# Designing an antibody Fv against UPF0301 protein CMK56_07480

The target is UPF0301 protein CMK56_07480 from Pseudomonadota.

Target sequence: MTSTNLTNHFLLALPCLEGSCFEGSLTYICEHSVTTGAVGIVINKPLQAPLVSLLENVDVDAKNSDISSLPVYFGGPVQADQGFVLHRPLGSWNSTSAVTADIGLTTSKDILTALGTNGIADQSLLRDFIVSVGYAGWSPGQLEEEIVQNSWLSVKADPKIIFDTSYEKRFKAAMDSVGISMLDLASGVYGHA

Starting Fv, numbered sequentially along each chain: VH: EVQLVESGGGLVQPGGSLRLSCAASGFTFSSHAIHWVRQAPGKGLEWVASIRTRRGNTYYADSVKGRFTISADTSKNTAYLQMNSLRAEDTAVYYCARRRGIVNPDSEDYWGQGTLVTVSS VL: DIQMTQSPSSLSASVGDRVTITCRASQSIEIFLAWYQQKPGKAPKLLIYSADTLYSGVPSRFSGSRSGTDFTLTISSLQPEDFATYYCQQESLDFTMTFGQGTKVEIK

In silico complex, binder last:
């Protein structure tokens, strides 16, 4: 069996996950290795609270009104008391983990402070971003086993789905990228080698 | 040891005013939000107001907006609830609390023992 | 506005019984629900946060679970000290606190 690295892939939740916090989720895998497991961010489950509420929770003064209505996302159940920012460009924030040469995952307060101060106005600092609380985590071997058990369908990620697609449409866009229909998913006519 | 001690409750006539205090100790007061939650006799818990002590942002339940004012004095580690235009339905035990925050992992949940406010003619 | 609906409003049980209390959110709140216990004349105490995480010092007979917008508090073997009223509470980023109406647990 060849080892598969799913960094920079999406996981589409399959029907066996109904009822769980991952029901209907599209998860972006930010890190995957045989020794550390996997880390992902759910990107299609907005919370009802706006981004300014999260900024206030971490004592960041949200001076910029252009971010006032942006949502915070449920990134996953692990460390749900922690903010995570998926973003491009990669930048030079204090705690950025590079996912690709252009996409980073950052947990340090400095990126949140910049959002509160600058908003979206300075594209050289932050062109695109998703702010979430919590992340999805897998122990070594766990994600591979869950894929074998048909919990997830993996597809190569497309940055346009992450940053240029509304959250309501992200799941379908990911299925369309590999030619899978909603009817195929519901009927169980899927499975990739 | 974290403590929250409410004071200032008592008997007041309808239309009257009362000021509650929540004295805090054992934590960095300016780093937390303080909440007032009330409970009418035999009834459930009802959130009343909150304040972010560092920046002074305030939040109110619809039932008390315009009548109640929450404030904080960081030099005294004390939050206040000024209650004006009191009504019989404001009769309750008033708790102050420090809630475990969603995005503040060092926050712990603490409640005071409450102070009784009775609004009666 | 999110509303939290608890059931039942009260129940009677014997020591050793398994007790289940449910709370339904009117909209999705993901995992952001807390359970509180309140004994007569006392302030509420946090039992469970983030739907299923036991707060420090809470006995392991308490557990929480979630299915969609339905949340459950379970006491696996009721003890005399568990006579109390239980509240669910939405954990929210907007500094509001929304409580369910409460469930009174009475010992037979």
């Amino acid at each position: 069996m060849t080892s598969t690295n799913l960094t920079n892939h999406f996981l589409l939740a399959l029907p066996c996950l109904e009822g769980s916090c991952f029901e209907g989720s599209l998860t972006y895998i930010c890190e995957h290795s045989v020794t550390t497991g996997a880390v992902g961010i759910v990107i299609n489950k907005p919370l009802q609270a706006p981004l300014v509420s999260l900024l206030e929770n971490v004592d960041v003064d949200a001076k910029n009104s252009d971010i006032s209505s942006l949502p915070v996302y449920f990134g996953g159940p692990v460390q749900a008391d922690q903010g995570f920012v998926l973003h491009r460009p990669l930048g030079s924030w204090n705690s950025t983990s590079a996912v690709t040469a252009d996409i980073g995952l950052t947990t340090s307060k400095d990126i949140l402070t910049a959002l509160g101060t600058n908003g979206i106005a300075d594209q050289s600092l932050l062109r695109d971003f998703i702010v979430s609380v919590g992340y999805a985590g897998w122990s070594p071997g766990q994600l591979e086993e869950e894929i074998v058990q048909n919990s997830w369908l993996s597809v190569k990620a497309d940055p346009k789905i992450i940053f240029d697609t509304s959250y309501e449409k992200r799941f379908k866009a990911a299925m369309d990228s590999v030619g899978i229909s909603m009817l195929d998913l519901a009927s169980g006519v899927y499975g990739h080698a | 040891e974290v403590q929250l001690v409410e004071s200032g409750g008592g008997l007041v006539q309808p239309g009257g005013s009362l000021r509650l205090s929540c004295a805090a100790s054992g934590f960095t007061f300016s780093s937390h939000a303080i909440h007032w939650v009330r409970q009418a006799p035999g009834k459930g818990l009802e959130w009343v107001a909150s304040i972010r002590t560092r920046r002074g942002n305030t939040y109110y339940a619809d039932s008390v907006k315009g009548r109640f004012t929450i404030s904080a004095d960081t030099s005294k580690n004390t939050a206040y609830l000024q209650m004006n235009s009191l009504r019989a339905e404001d009769t309750a035990v008033y708790y102050c609390a420090r809630r475990r925050g969603i995005v503040n992992p060092d926050s712990e949940d603490y409640w005071g023992q409450g102070t009784l406010v009775t609004v009666s003619s | 506005d999110i509303q939290m609906t608890q059931s039942p409003s009260s129940l009677s049980a014997s020591v050793g019984d398994r007790v289940t209390i449910t709370c339904r959110a009117s909209q999705s709140i993901e995992i952001f629900l807390a359970w509180y216990q309140q004994k007569p004349g006392k302030a509420p105490k946090l039992l469970i946060y983030s739907a299923d995480t036991l707060y420090s010092g809470v006995p392991s007979r308490f557990s929480g679970s979630r299915s969609g917008t339905d949340f459950t508090l379970t006491i696996s073997s009721l003890q005399p000290e568990d006579f109390a009223t239980y509240y669910c509470q939405q954990e929210s980023l907007d500094f509001t606190m929304t409580f369910g109406q409460g469930t009174k647990v009475e010992i037979k």

Every structure and binding effect described here is a computational prediction, not a measurement.

## Charged and hydrophobic contacts

What happens when heavy-chain Asn57 goes to Thr and light-chain Glu30 to Asp? Predicted binding is far weaker, and no reliable pose emerges. In the parent sequence, heavy-chain Asn57 only grazes target Glu56, while Glu30, in CDR-L1, forms a salt bridge with target Lys45 and rests on Phe74. Asp keeps the charge but is one carbon shorter and may not reach as well, though either mutation could be responsible.

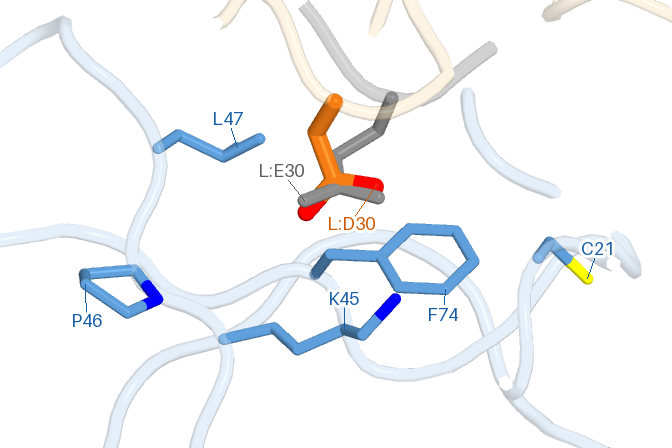
Light-chain Glu30 to Asp near target Lys45 and Phe74, with the old side chain gray, the new one orange and target residues blue. Dashes in these pictures mark polar contacts in a single prediction; only those that persist from model to model count as bonds in the text.

How about heavy-chain Arg52 to Ile with heavy-chain Val103 to Leu? This variant is predicted to bind much worse, and its placement is uncertain. Arg52, in CDR-H2, hydrogen-bonds to the backbone of target Glu56 and pairs with Asp59, and an Ile side chain can do neither. Val103, in CDR-H3, sits against target Leu54 and Asn57, where the longer Leu may fit poorly.

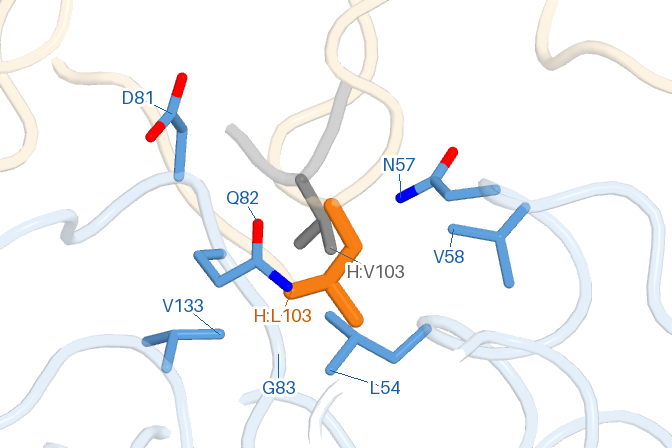
Heavy-chain Val103 to Leu near target Leu54, Asn57 and Val58.

What if heavy-chain Val103 goes to Tyr and light-chain Leu93 to Arg? The modelled interaction gets much weaker, with no dependable pose. Leu93, in CDR-L3, lies against target Ala49 and Val72, and its backbone hydrogen-bonds to target Asn57. Arg would bring a charge to these nonpolar neighbors, while Tyr would need far more room than Val103 beside target Leu54.

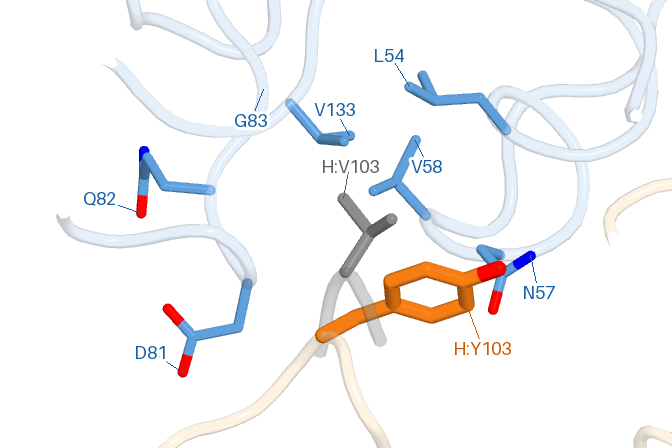
Heavy-chain Val103 to Tyr, overlaid on the parent pose near target Leu54, Asn57 and Val133.

Where do heavy-chain Arg54 to Asn and light-chain Phe32 to Val lead? The pair is computed to be strongly unfavorable, leaving the pose unresolved. Arg54 makes a salt bridge with target Asp59 that neutral Asn cannot reproduce. Phe32, in CDR-L1, spans a hydrophobic patch of target Leu47, Phe74, Ala80 and Val133, which Val is probably too small to cover.

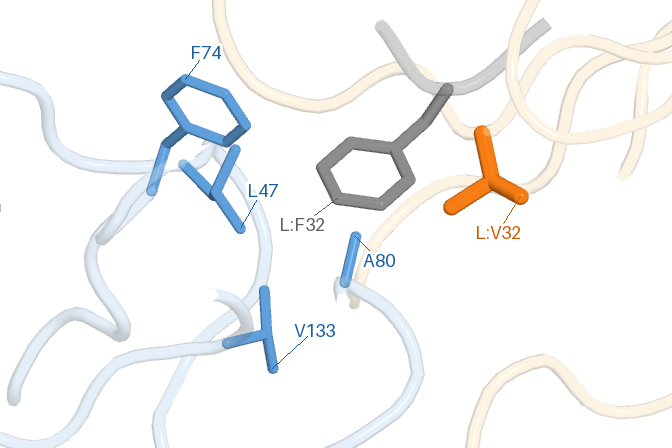
Light-chain Phe32 to Val, overlaid on the parent pose near target Leu47, Phe74, Ala80 and Val133.

And light-chain Phe32 to Met with light-chain Leu93 to Gly? Predicted binding is much weaker, and no trustworthy complex is found. Met is hydrophobic but lacks the flat, rigid ring that Phe32 lays on the patch. Gly removes the side chain that meets target Ala49 and Val72, and may also loosen the loop.

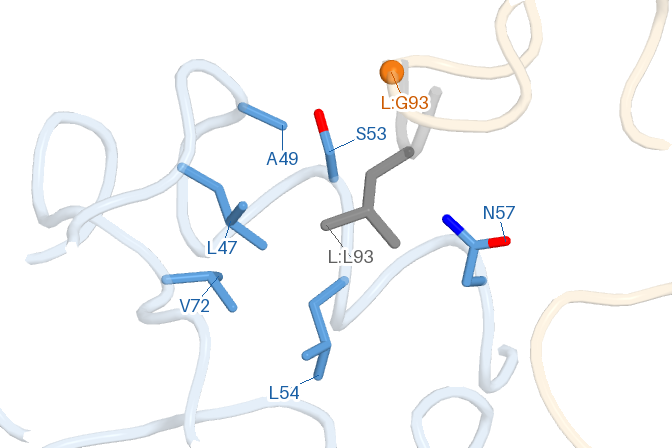
Light-chain Leu93 to Gly, overlaid on the parent pose near target Ala49, Asn57 and Val72.

What comes of changing light-chain Leu93 to Tyr and light-chain Phe95 to Arg? The variant is predicted to bind far worse, without a credible pose. Tyr may be too bulky for the place Leu93 occupies. Phe95 leans on target Glu56 and Asn57, and although Arg could in principle pair with Glu56, no benefit shows in this combination. The starting design remains the parent sequence.

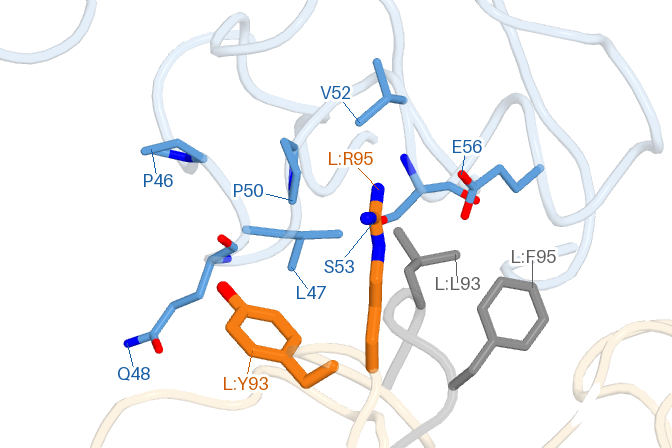
Light-chain Leu93 to Tyr and Phe95 to Arg, overlaid on the parent pose near target Leu47, Ser53 and Glu56.

## The heavy-chain loops

What follows from heavy-chain Asn57 to Arg and heavy-chain Ser107 to Asn? Predicted binding is stronger, and both mutations enter the parent sequence. Where heavy-chain Asn57 only brushed target Glu56, Arg packs against it, while heavy-chain Tyr59 gives up its hydrogen bond to that residue. A long, positive side chain plausibly suits this acidic stretch, although no new salt bridge is seen. Position 107 has no steady target contact with either residue, but an indirect contribution is possible.

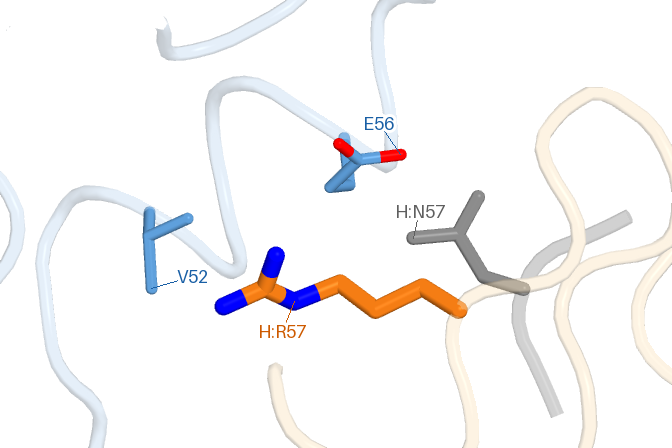
Heavy-chain Asn57 to Arg near target Val52 and Glu56.

Within CDR-H3, what do heavy-chain Ile102 to Thr and Pro105 to Leu do? The modelled interaction gets weaker. Ile102 packs against target Val133 and makes a backbone hydrogen bond to target Asn57, whereas the smaller, more polar Thr only skims target Asn57, Ala80 and Asp81. Position 105 trades a faint touch on target Asn57 for one on Gln82. The lost Ile102 contacts are a likely cause, though removing a proline may also reshape the loop.

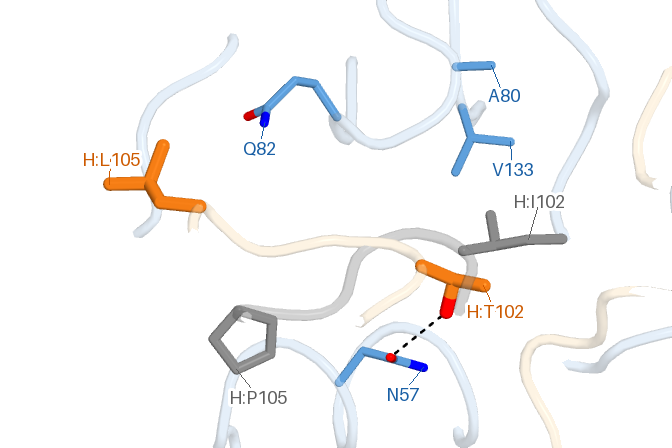
Heavy-chain Ile102 to Thr and Pro105 to Leu near target Asn57, Ala80, Gln82 and Val133.

## CDR-L1 and CDR-L3

How does the Fv respond to light-chain Ile31 to Gly and light-chain Leu93 to Val? It is predicted to bind much worse and cannot be placed with confidence. Ile31 covers target Phe74 and Pro77 with a side chain that Gly lacks. Leu93 touches target Ala49, Leu54 and Val72 in the current parent sequence, and the shorter Val may fall short of them.

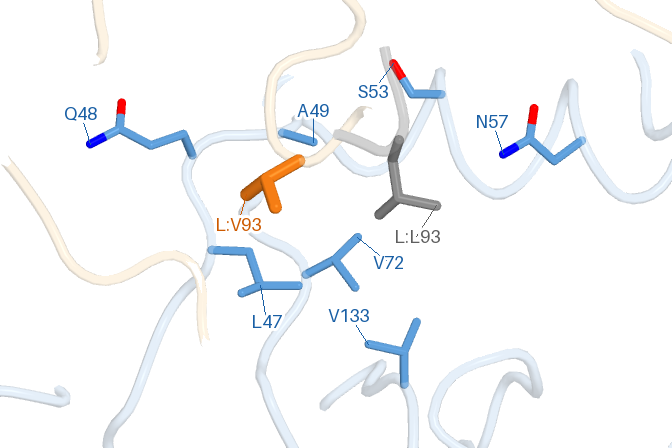
Light-chain Leu93 to Val, overlaid on the parent pose near target Ala49, Asn57 and Val72.

What about light-chain Phe32 to Tyr together with light-chain Asp94 to Gly? This is computed to be strongly unfavorable. Tyr keeps the ring's contacts with target Leu47, Phe74, Ala80 and Val133 and adds a hydrogen bond to the Ala80 backbone. Position 94 grazes target Ala49 and Ser53 as before. Elsewhere, heavy-chain Val103 gains contact with target Val58, and light-chain Glu30 with target Leu47. These contacts do not explain the loss; burying a hydroxyl or making CDR-L3 more flexible may carry a cost.

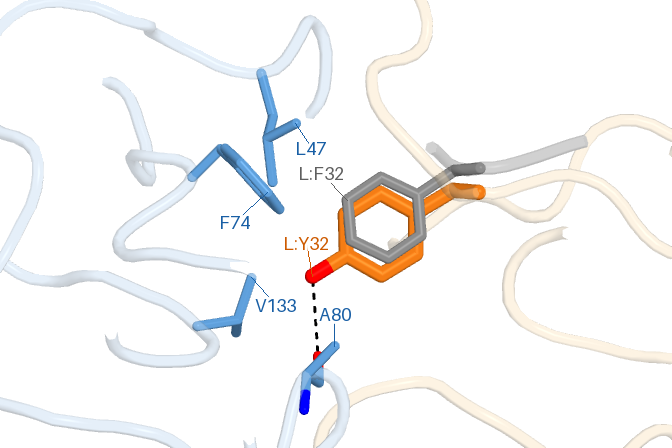
Light-chain Phe32 to Tyr near target Leu47, Phe74, Ala80 and Val133.

## Around target Asn57 and Asp81

What is the effect of heavy-chain Tyr59 to Thr with heavy-chain Asn104 to Arg? Predicted binding is weaker. Position 59 has no steady hold on the target before or after, and Arg104, like Asn, makes only marginal contact with target Asp81. The contacts give no clear reason for the decline, but they show that a positive charge near an acid need not form a salt bridge.

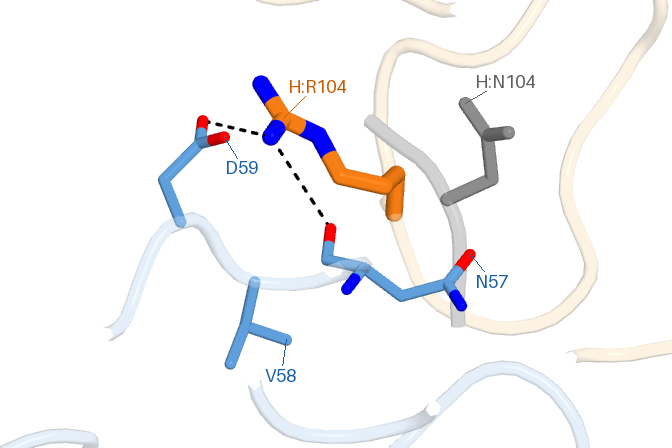
Heavy-chain Asn104 to Arg near target Asn57, Val58 and Asp59.

Suppose heavy-chain Arg99 goes to Ile and light-chain Phe95 to Tyr: what then? The variant is predicted to bind better and becomes the parent sequence. Phe95 now sits only lightly against target Asn57, and Tyr forms a hydrogen bond with it, presumably through its hydroxyl. Neither Arg nor Ile at position 99 steadily touches the target, so any effect there is probably on CDR-H3 itself.

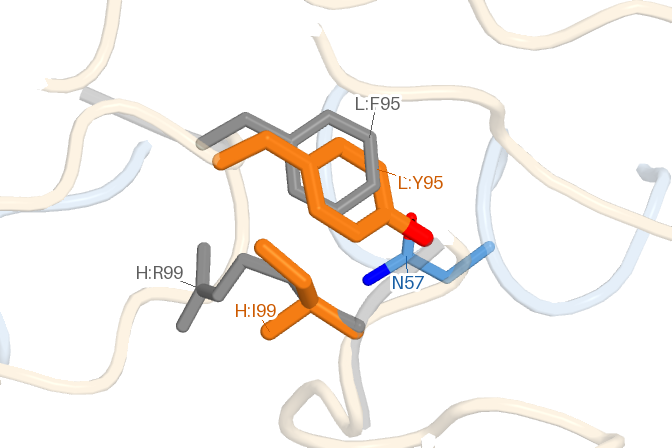
Light-chain Phe95 to Tyr and heavy-chain Arg99 to Ile, with target Asn57.

What happens if heavy-chain Asn104 goes to Val while light-chain Tyr95 returns to Phe? The modelled interaction gets stronger, and this variant is carried forward. Val104 packs against target Asn57, where Asn only brushed Asp81. The Tyr95 hydrogen bond disappears, but heavy-chain Arg52 now supplies one to target Asn57. Heavy-chain Arg55 gains a salt bridge to target Asp59 as Arg52 loses its own, and heavy-chain Val103 reaches target Val58. A compact nonpolar residue may help seat CDR-H3, and the Tyr hydroxyl appears dispensable in this setting.

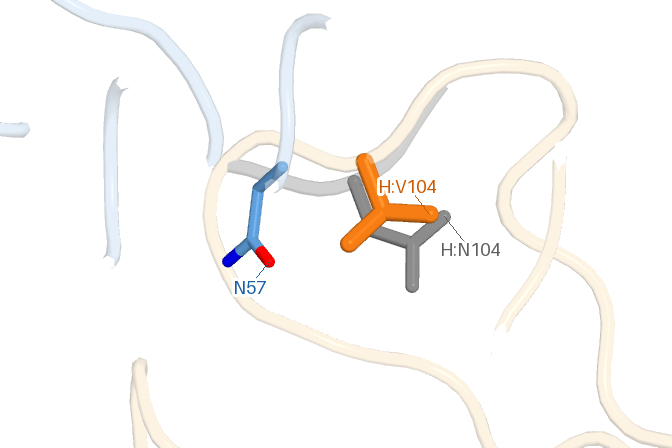
Heavy-chain Asn104 to Val beside target Asn57.

## The periphery and its polar contacts

What do heavy-chain Thr53 to Ile and light-chain Thr53 to Asn change? Predicted binding is about the same, and the parent sequence stays. These positions, in CDR-H2 and CDR-L2, make no lasting target contact before or after, which probably explains the tolerance.

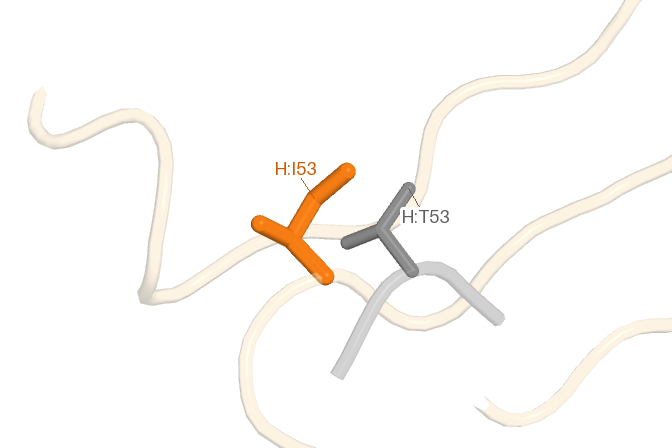
Heavy-chain Thr53 to Ile, with no target residue close enough to be drawn.

How do heavy-chain Arg100 to Ala and light-chain Glu30 to Tyr fare? They are computed to be highly unfavorable, and the pose becomes uncertain. Arg100 pairs with target Asp81, while Glu30 pairs with target Lys45 and rests on Phe74. Neither replacement is charged, so neither salt bridge can survive, though their separate costs are unknown.

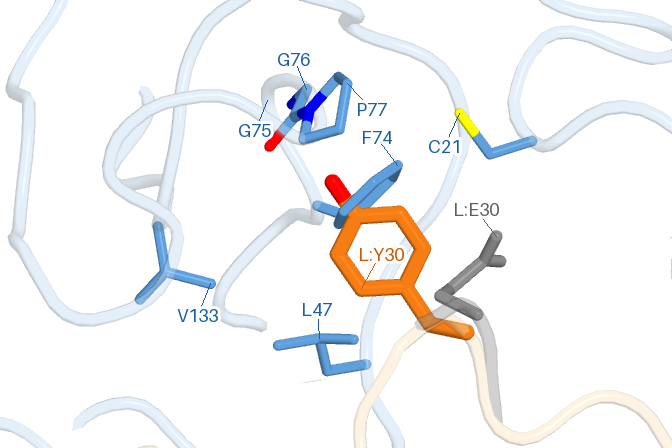
Light-chain Glu30 to Tyr, overlaid on the parent pose near target Cys21, Leu47 and Phe74.

And what of heavy-chain Asn107 to Thr with light-chain Gln27 to Ala? This variant is predicted to bind worse. Gln27 hydrogen-bonds to target Gln48, which Ala scarcely reaches, and position 107 loses a faint contact with target Asp81. The heavy-chain Arg52 bond to target Asn57 and the heavy-chain Val103 contact with target Val58 also vanish, so the loss may be spread across both chains.

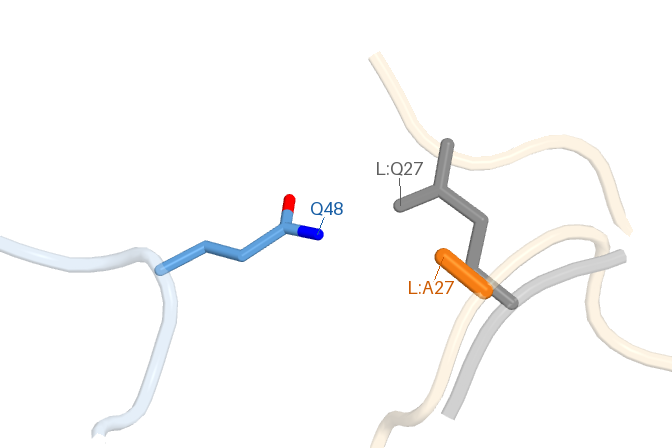
Light-chain Gln27 to Ala beside target Gln48.

## The interface as a whole

The best design carries four heavy-chain mutations, Asn57 to Arg, Arg99 to Ile, Asn104 to Val and Ser107 to Asn, with the original light chain. It is predicted to bind far better than the start, and its interface is modelled with confidence.

Final Fv: VH: EVQLVESGGGLVQPGGSLRLSCAASGFTFSSHAIHWVRQAPGKGLEWVASIRTRRGRTYYADSVKGRFTISADTSKNTAYLQMNSLRAEDTAVYYCARIRGIVVPDNEDYWGQGTLVTVSS VL: DIQMTQSPSSLSASVGDRVTITCRASQSIEIFLAWYQQKPGKAPKLLIYSADTLYSGVPSRFSGSRSGTDFTLTISSLQPEDFATYYCQQESLDFTMTFGQGTKVEIK

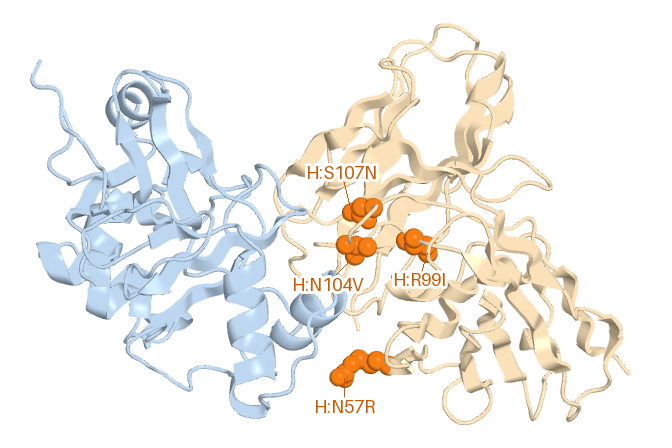
The whole final complex, with the target pale blue, the binder pale orange and side chains that differ from the start as orange spheres.

So what does this target want? Since the mutations came in pairs, preferences at single positions are inferences. The predictions favor closely fitting nonpolar side chains: light-chain Phe32 on target Leu47, Phe74, Ala80 and Val133, light-chain Ile31 on target Phe74 and Pro77, and light-chain Leu93 on target Ala49, Leu54 and Val72. CDR-H3 adds heavy-chain Ile102 on target Val133, Val103 on target Leu54 and Val58, and Val104 on target Asn57.

Around that packing, they favor complementary charge and hydrogen bonding. Heavy-chain Arg52, Arg54 and Arg55 engage target Glu56, Asn57 and Asp59, and heavy-chain Arg100 meets target Asp81. Light-chain Glu30 pairs with target Lys45, and light-chain Gln27 bonds to target Gln48.

The predictions argue against stripping these charges, enlarging heavy-chain Val103, or replacing light-chain Glu30, Phe32 or Leu93, even with similar residues. They favor keeping those anchors and varying heavy-chain positions with little or no initial contact, preferring Arg over Thr at 57 and Val over Arg at 104.